Substitutions in a nanobody against CWF19-like protein 2

The target is CWF19-like protein 2 from Rhabditida, possibly a single domain: MAKALPRRLYVYRAFHEHKRLEKSFDDCARCIDSSKLAKHNIIAIGINTYLAVVEWDGLDEEHCIIVPTQHSSSTIQLDENVWDEMRLWRKGLVAMWKQEGKDCVFMEMSRHVDSNPHVIVECIPLDVEMGDVAPIYFKKAINECEGEYMDNKKLIETKDLRKQIPKGFSYFAVDFGLSNGFAHVIENHELFPSNFGTEIIAGMLDLPPKKWRKREKDDLAKQRSRAEKFKKMWEPYDWTKRLRKQDDEA

The starting nanobody is: QVQLVESGGGLVQAGGSLRLSCAASGFTFIFYYMAWFRRAPGKEREFVAYITRLGRYSEYTDSVKGRFTISRDHAKNTVSLQMNSLRPEDTAVYYCAKSALASSLERGYWGQGTRVTVSA

The predicted pose of the binder on its target:
Amino acid sequence: MAKALPRRLYVYRAFHEHKRLEKSFDDCARCIDSSKLAKHNIIAIGINTYLAVVEWDGLDEEHCIIVPTQHSSSTIQLDENVWDEMRLWRKGLVAMWKQEGKDCVFMEMSRHVDSNPHVIVECIPLDVEMGDVAPIYFKKAINECEGEYMDNKKLIETKDLRKQIPKGFSYFAVDFGLSNGFAHVIENHELFPSNFGTEIIAGMLDLPPKKWRKREKDDLAKQRSRAEKFKKMWEPYDWTKRLRKQDDEA
Amino acid sequence: QVQLVESGGGLVQAGGSLRLSCAASGFTFIFYYMAWFRRAPGKEREFVAYITRLGRYSEYTDSVKGRFTISRDHAKNTVSLQMNSLRPEDTAVYYCAKSALASSLERGYWGQGTRVTVSA
């Protein structure tokens, strides 16, 4: 018969967990109210989420992120309205990239680690030929990760991520355009790369190793140039314009 | 069945050259990073070189830079290691490896190896 932790130890753990969470919020560069947020990269702001270009030399000039405005470690724990809004951006991006003759992938890495990182969904356009084979590359990489001793099946073919991954679990998830995708529950953090999805796409595109090994910020002029070009392309698909029009009419 | 079969090993004098070859079968070759590792007598495995799936980029351990060249041939499903200016410390069993990720090559699938001996 297992005994519960001593009451004093339980209170000690709760106190330290609270201090860790406070620090993660203070350090976060993704929260909408953060002084560390790179506002020049924001393309548009919805009700509970925003779209931004990445601040580093990404896998593509149009590499962007969809981010909830409030701190959260995963998309599967978001309230339904926030979840739906995150997905609305994907529809717009797919439409925009389809006009350019491109496919795309959407990726999420949710690690349960002490730094408690703010979740992002990475959005990367691909040429159609590369988009067609992307599922093969992700499936192979997922099936070859972490080694033999896992409690969870390595490859989960997703239909509804929220029903297939228990809350609190670390995971990687990828979707191919608006189609269903794959997920993987992370059990051995030492064997699962923090840049898993980036490395797969960079390998697919045969890019130099620096494209997936380290995310160094680009100079500010390059960031601003990418953001400005992206805003122009995004304008016809920007559903958030209706939010501003509604405010004006009220 | 996945197979990686190395060949081209042998005995060579210091300063000489050898070309190792690895024949790949049982998988779609162009989807994978390919690499060479080696194990000298009494030592742990050592990374030598890897090459990206289309062959545009490669990286080498410092001790072999400028002397070894990794390449791949998609028509023949082979990866090669051209080893020039060989030194006695290059003596090892050389293994061909594959992985879907460069970061996982050491834990990937390995061939049986081919022995290279460099005499003084």
């Amino acid at each position: 018969m297992a005994k519960a932790l001593p009451r004093r130890l339980y209170v000690y753990r709760a106190f330290h967990e609270h201090k860790r969470l406070e620090k993660s919020f203070d350090d976060c560069a993704r929260c909408i109210d953060s002084s560390k947020l790179a506002k020049h990269n924001i393309i548009a702001i919805g009700i509970n989420t925003y779209l931004a270009v990445v601040e580093w030399d990404g896998l593509d000039e149009e590499h962007c992120i969809i981010v909830p405005t409030q701190h959260s470690s995963s998309t599967i724990q978001l309230d339904e309205n926030v979840w739906d809004e995150m997905r609305l951006w994907r529809k717009g991006l797919v439409a925009m990239w389809k006009q350019e003759g491109k496919d795309c992938v959407f990726m999420e890495m949710s690690r349960h680690v002490d730094s408690n990182p703010h979740v992002i969904v990475e959005c990367i356009p691909l040429d159609v030929e590369m988009g067609d084979v992307a599922p093969i590359y992700f499936k192979k990489a997922i099936n070859e990760c972490e080694g033999e001793y896992m409690d969870n099946k390595k490859l989960i073919e997703t239909k509804d991520l929220r029903k297939q991954i228990p809350k609190g679990f670390s995971y990687f998830a990828v979707d191919f355009g608006l189609s269903n995708g794959f997920a993987h529950v992370i059990e051995n953090h030492e064997l699962f790369p923090s840049n898993f999805g980036t490395e797969i796409i960079a390998g697919m595109l045969d890019l130099p190793p620096k494209k997936w090994r380290k995310r160094e910020k680009d100079d500010l002029a390059k960031q601003r140039s990418r953001a400005e070009k992206f805003k122009k392309m995004w304008e016809p698909y920007d559903w958030t314009k209706r939010l501003r029009k509604q405010d004006d009419e009220a | 069945q996945v197979q990686l079969v190395e060949s081209g090993g042998g005995l060579v004098q210091a300063g000489g050259s050898l070309r190792l070859s690895c024949a790949a079968s049982g998988f779609t070759f162009i989807f994978y990073y390919m690499a060479w590792f080696r194990r000298a007598p009494g030592k742990e495995r050592e990374f030598v070189a890897y090459i990206t799936r289309l062959g545009r980029y490669s990286e080498y351990t410092d001790s072999v830079k400028g002397r070894f060249t990794i390449s791949r041939d998609h028509a023949k499903n082979t990866v090669s290691l051209q080893m020039n200016s060989l030194r006695p410390e290059d003596t090892a069993v050389y293994y061909c490896a594959k992985s879907a990720l460069a970061s996982s090559l050491e834990r990937g699938y390995w061939g049986q190896g081919t022995r290279v001996t460099v005499s003084a």

The site is mostly helical. It offers nonpolar surface around Ile136, Tyr137, Phe196 and Ile200, the acids Glu144 and Glu199, and a loop bearing Asp206. Numbering is sequential along each chain, not by an antibody scheme; here, residues up to 120 are the binder's and higher ones the target's. All structures and outcomes are predictions, with no binding measurements behind them. Each trial alters the template, the best design so far.

What follows from Tyr57→Leu/Ala100→Ser/Ser103→Asp/Arg107→Leu? Tyr57 lies along target residues Asp206 to Pro208, Ala100 meets Ala141 and Glu144, Ser103 hydrogen-bonds to Glu199 and touches Trp212, and Arg107 contacts Leu191. Predicted affinity falls sharply, and no reliable binding mode emerges. Repulsion between Asp103 and Glu199 is one possible cause.

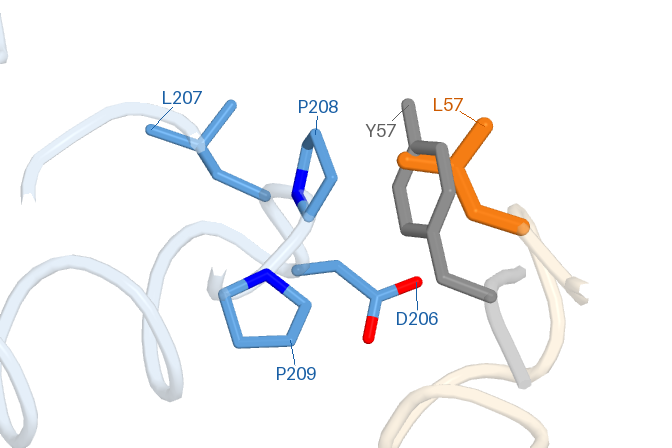
Tyr57→Leu beside target Asp206 to Pro209, with the old side chain gray, the new one orange and target residues blue. These views use one predicted model apiece and draw its polar contacts as dashes; the discussion ignores those that don't recur across predictions.

How does Tyr33→Asn/Lys98→Gln/Ser99→Val/Leu101→Arg fare? Tyr33 rests on target Gly203, Lys98 forms a salt bridge with Glu144, Ser99 grazes that acid, and Leu101 sits against Phe196, Glu199 and Ile200. The variant comes out far behind in the prediction, with no dependable placement. Losing the salt bridge and pushing a charge into a largely nonpolar patch may both hurt.

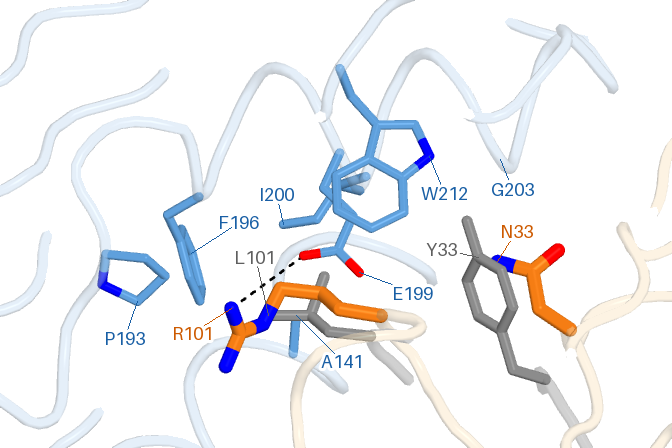
Leu101→Arg and Tyr33→Asn near target Phe196, Ile200 and Gly203.

What does Arg53→Ile do in CDR2? The arginine lies against target Tyr137, Gly203 and Met204 and hydrogen-bonds to each. Predicted binding is improved, and the variant becomes the template. Ile53 keeps only the Gly203 contact and the position's backbone hydrogen bond to Asp206. The contacts do not explain the gain, though arginine's bonds may not repay the cost of shedding its water.

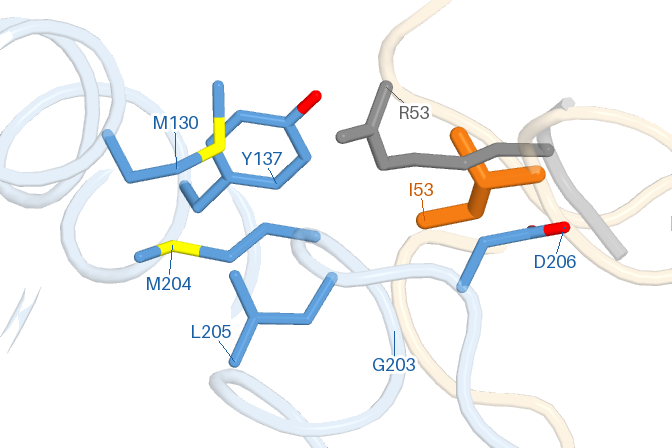
Arg53→Ile with target Tyr137, Gly203, Met204 and Asp206.

What about Gly55→Leu/Tyr57→Arg? Gly55 only brushes target Asp206, while Tyr57 covers Asp206 through Pro209. The pair is predicted to destabilize the complex severely, leaving its arrangement uncertain. The turn may need glycine's flexibility, or the prolines may need an aromatic partner.

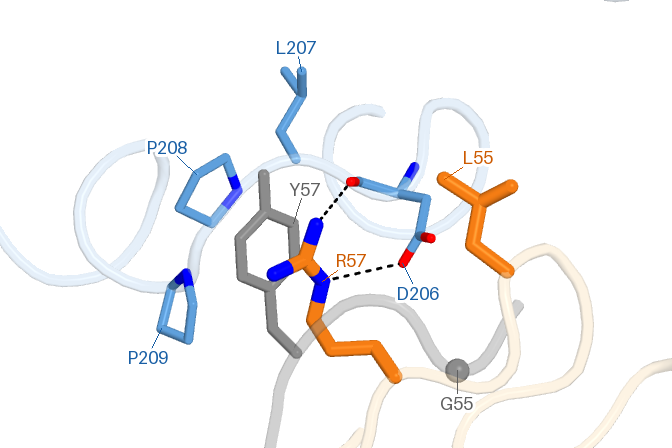
Tyr57→Arg and Gly55→Leu by target Asp206 to Pro209.

How does Arg56→Lys compare? Arg56 leans on target Asp206 and bonds to it through the backbone. Predicted binding is essentially unchanged, so the template keeps arginine. Lys56 loses the packing but retains the backbone bond, suggesting that this bond matters more.

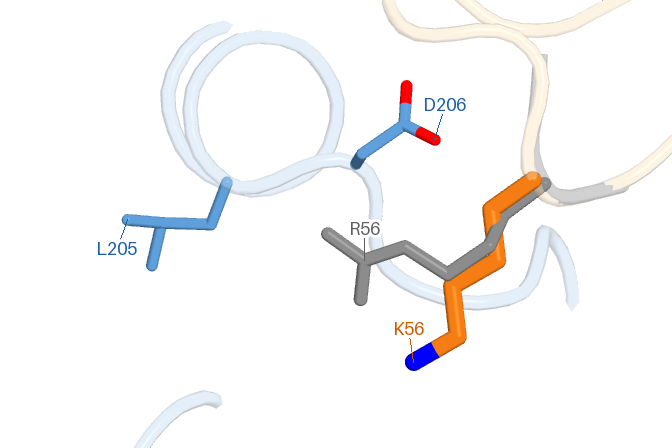
Arg56→Lys next to target Leu205 and Asp206.

What happens with Tyr32→Ile/Ser99→Thr? Tyr32, in CDR1, touches target Lys140 and hydrogen-bonds to Glu144, which Ser99 scarcely reaches. The variant scores far below the template, with no trustworthy modelled position. Isoleucine cannot replace tyrosine's hydroxyl bond, a plausible contributor.

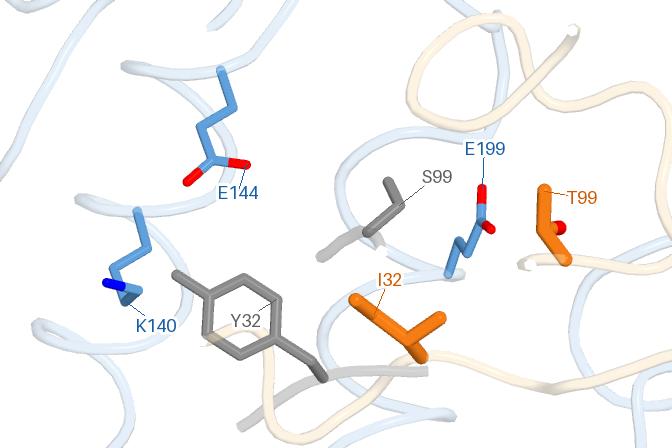
Tyr32→Ile and Ser99→Thr with target Lys140, Glu144 and Glu199.

Where does Phe31→Met/Ala100→Met lead? Phe31 contacts target Ile136, Tyr137 and Lys140; Ala100, in CDR3, touches Ala141 and makes a backbone bond to Glu144. Predicted affinity rises, and both substitutions enter the template. Met31 keeps the same partners, while Met100 spans Tyr137, Lys140 and Ala141. Broader coverage of this helix may outweigh losing the backbone bond and a contact between Leu101 and Ala141, though neither substitution is tested alone.

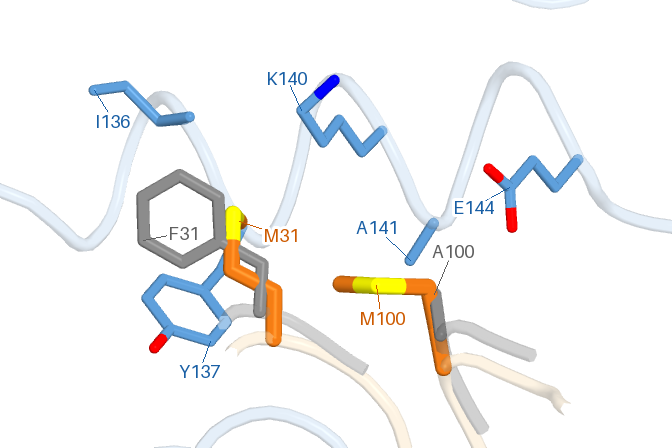
Phe31→Met and Ala100→Met against target Ile136, Tyr137, Lys140 and Ala141.

What is the effect of Ile53→Val/Leu101→Ile? Ile53 meets target Gly203 and Asp206, and Leu101 now meets Pro193, Phe196, Glu199 and Ile200. The variant scores about level in the prediction, and the template stands. These contacts all persist, so both positions appear to tolerate similar aliphatic side chains.

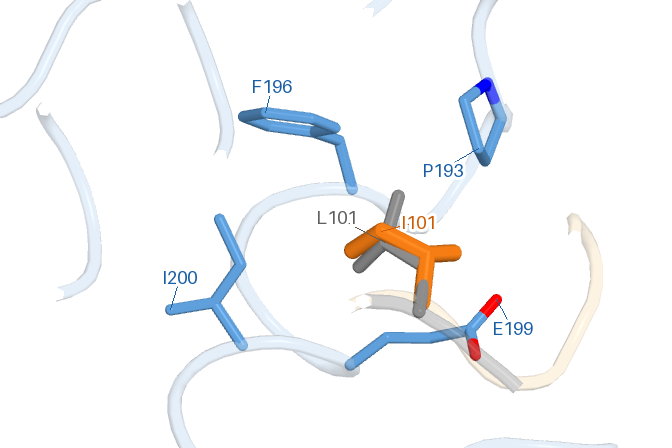
Leu101→Ile among target Pro193, Phe196, Glu199 and Ile200.

How does Ile30→Ser/Leu54→Lys/Leu101→Met/Ser104→Gln turn out? Ile30 and Ser104 skim target Tyr137 and Pro193 respectively, Leu54 contacts Asp206, and Leu101 occupies the Phe196 patch. This trial comes out ahead in the prediction and supplies the new template. Gln104 settles against Pro193, while the other positions keep their partners. That added packing, methionine's flexibility or lysine's charge near Asp206 could each help.

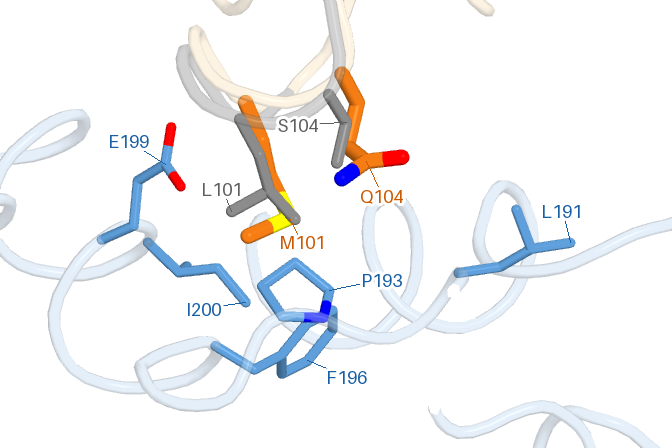
Leu101→Met and Ser104→Gln with target Pro193, Phe196 and Ile200.

What comes of Met31→Ile/Met100→Tyr? Both methionines touch target Tyr137 and Lys140, with Met31 also reaching Ile136 and Met100 reaching Ala141. Predicted binding is greatly reduced. Ile31 misses Ile136, Tyr100 trades Tyr137 for Glu144, and Met101 loses Ile200. The stiffer side chains probably follow the helix less closely.

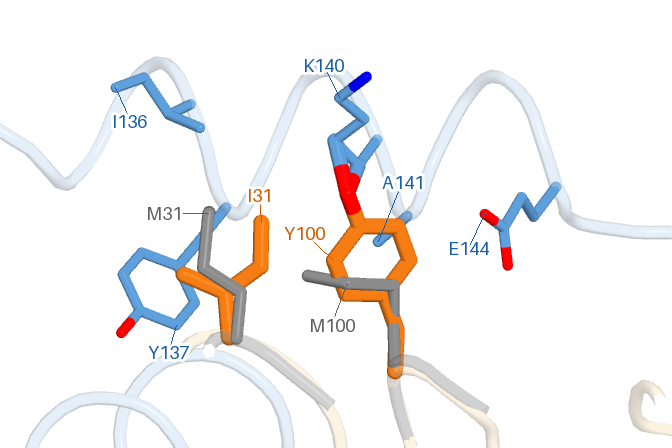
Met100→Tyr and Met31→Ile near target Ile136, Tyr137, Lys140 and Glu144.

And Ser30→Ile/Met31→Leu? Ser30 has only glancing contact with target Tyr137, while Met31 covers Ile136, Tyr137 and Lys140. Predicted affinity falls. Ile30 remains peripheral, and Leu31 loses Ile136. Phenylalanine and methionine both reach that residue, so reach may matter at position 31.

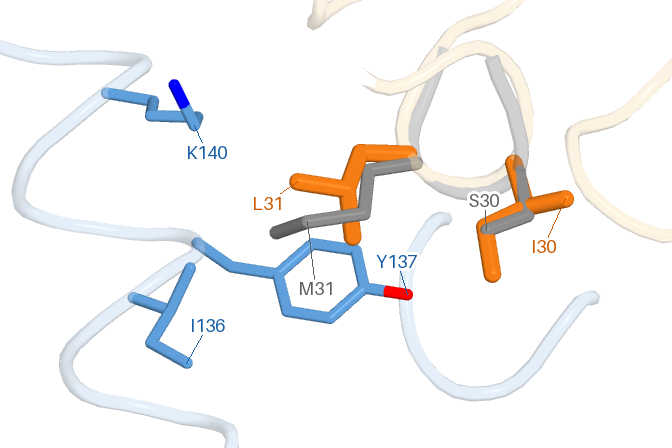
Met31→Leu and Ser30→Ile beside target Ile136, Tyr137 and Lys140.

What results from Tyr33→Leu/Ile53→Trp/Ala102→Asp/Arg107→Gln? Tyr33 and Ile53 rest on target Gly203, Ala102 meets Glu199 and Trp212, and Arg107 touches Leu191. The set is predicted to destabilize the complex greatly. The nanobody shifts: Trp53 spreads over Tyr137, Ile200 and Met204, Leu33 moves to Pro209, and Asp102 pairs with Arg213. These gains apparently fail to offset the losses, which include the Leu191 contact, Met31 on Ile136, Tyr32 packing against Glu144 and a bond from Tyr50 to Arg213.

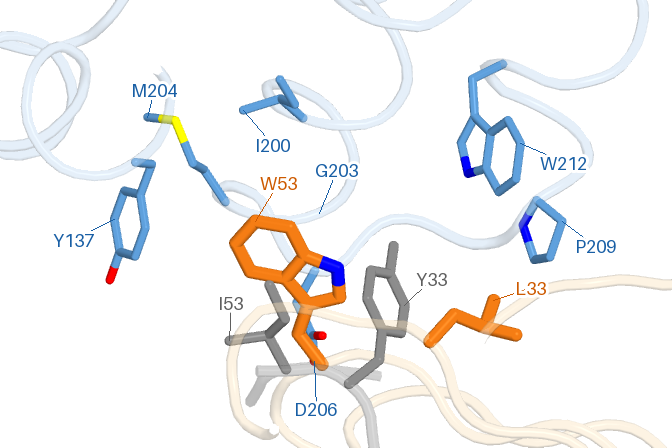
Ile53→Trp and Tyr33→Leu with target Tyr137, Gly203, Met204 and Pro209.

How does the complex respond to Thr52→Lys/Arg56→Asn/Met100→Phe/Met101→Lys? Thr52 and Arg56 hydrogen-bond to target Asp206, Met100 lies on the Tyr137 helix, and Met101 covers the Phe196 patch. Predicted affinity falls steeply, and no credible arrangement is found. Likely costs include losing threonine's hydroxyl and again placing a charge at position 101.

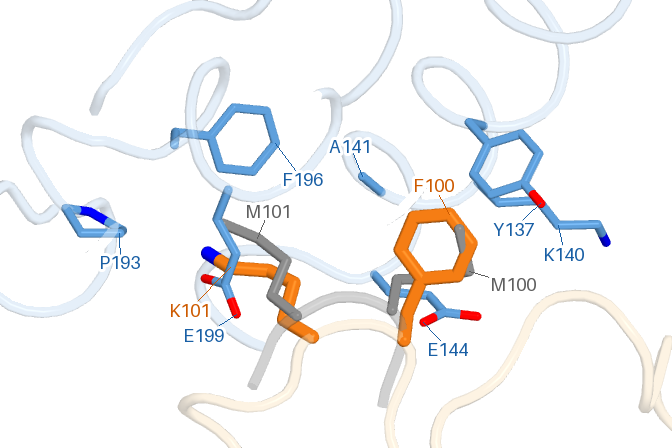
Met100→Phe and Met101→Lys near target Tyr137, Ala141, Phe196 and Glu199.

What does Ile53→Leu/Lys54→Arg/Met101→Phe/Arg107→Tyr bring? The original residues touch target Gly203, Asp206, the Phe196 patch and Leu191, respectively. The variant scores below the template in the prediction. Arg54 adds hydrogen bonds to the backbone of Met204 and Leu205, Phe101 gains Ala141 and Met100 gains Glu144, but Tyr33 leaves Gly203. The contacts give no clear explanation, although added bulk may disturb the fit.

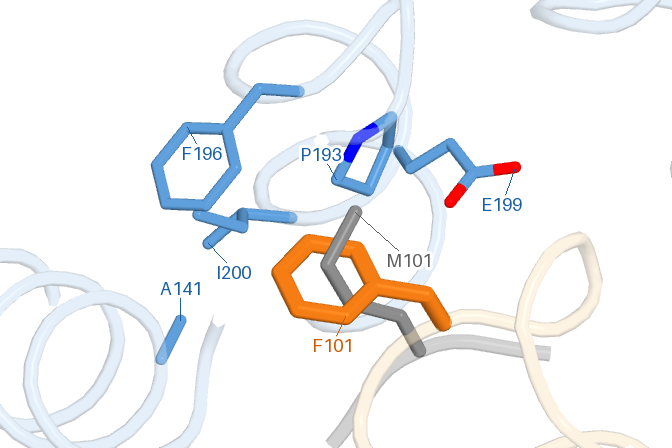
Met101→Phe among target Ala141, Pro193, Phe196 and Ile200.

The best design carries Ile30→Ser/Phe31→Met/Arg53→Ile/Leu54→Lys/Ala100→Met/Leu101→Met/Ser104→Gln. Its interface is modelled with confidence, and predicted binding is greatly improved over the start.

Its sequence is: QVQLVESGGGLVQAGGSLRLSCAASGFTFSMYYMAWFRRAPGKEREFVAYITIKGRYSEYTDSVKGRFTISRDHAKNTVSLQMNSLRPEDTAVYYCAKSMMASQLERGYWGQGTRVTVSA

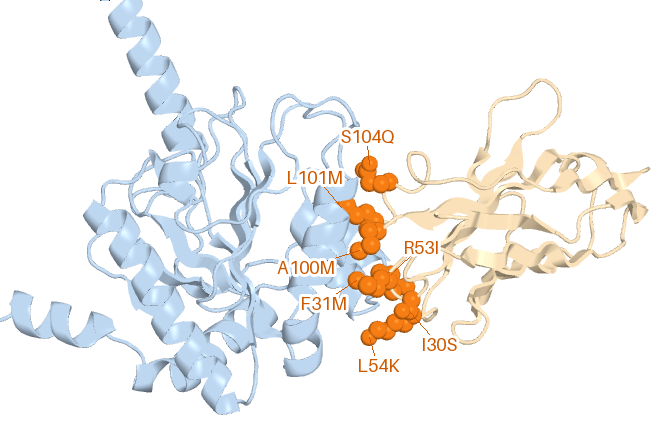
The final complex, with the target pale blue, the binder pale orange and side chains that differ from the start as orange spheres.

Against this target, the predictions favor flexible nonpolar side chains on the helices: methionines at binder positions 31 and 100 around target Tyr137, and methionine, leucine or isoleucine at 101 against Phe196 and Ile200. Position 53 suits isoleucine or valine over Gly203. The favored design also keeps Thr52 and the CDR2 backbone bonded to Asp206, Tyr32 to Glu144, and Ala102 and Ser103 to Glu199, with Tyr57 along the prolines and Glu59 paired with Arg213.

The predictions disfavor designs with a positive charge at 101, acids at 102 or 103, aromatic rings at 53, 100 or 101, branched aliphatic residues at 31, or replacements for Tyr32, Tyr33 or Tyr57. These cautions all come from combined substitutions, so the share owed to any single position remains uncertain.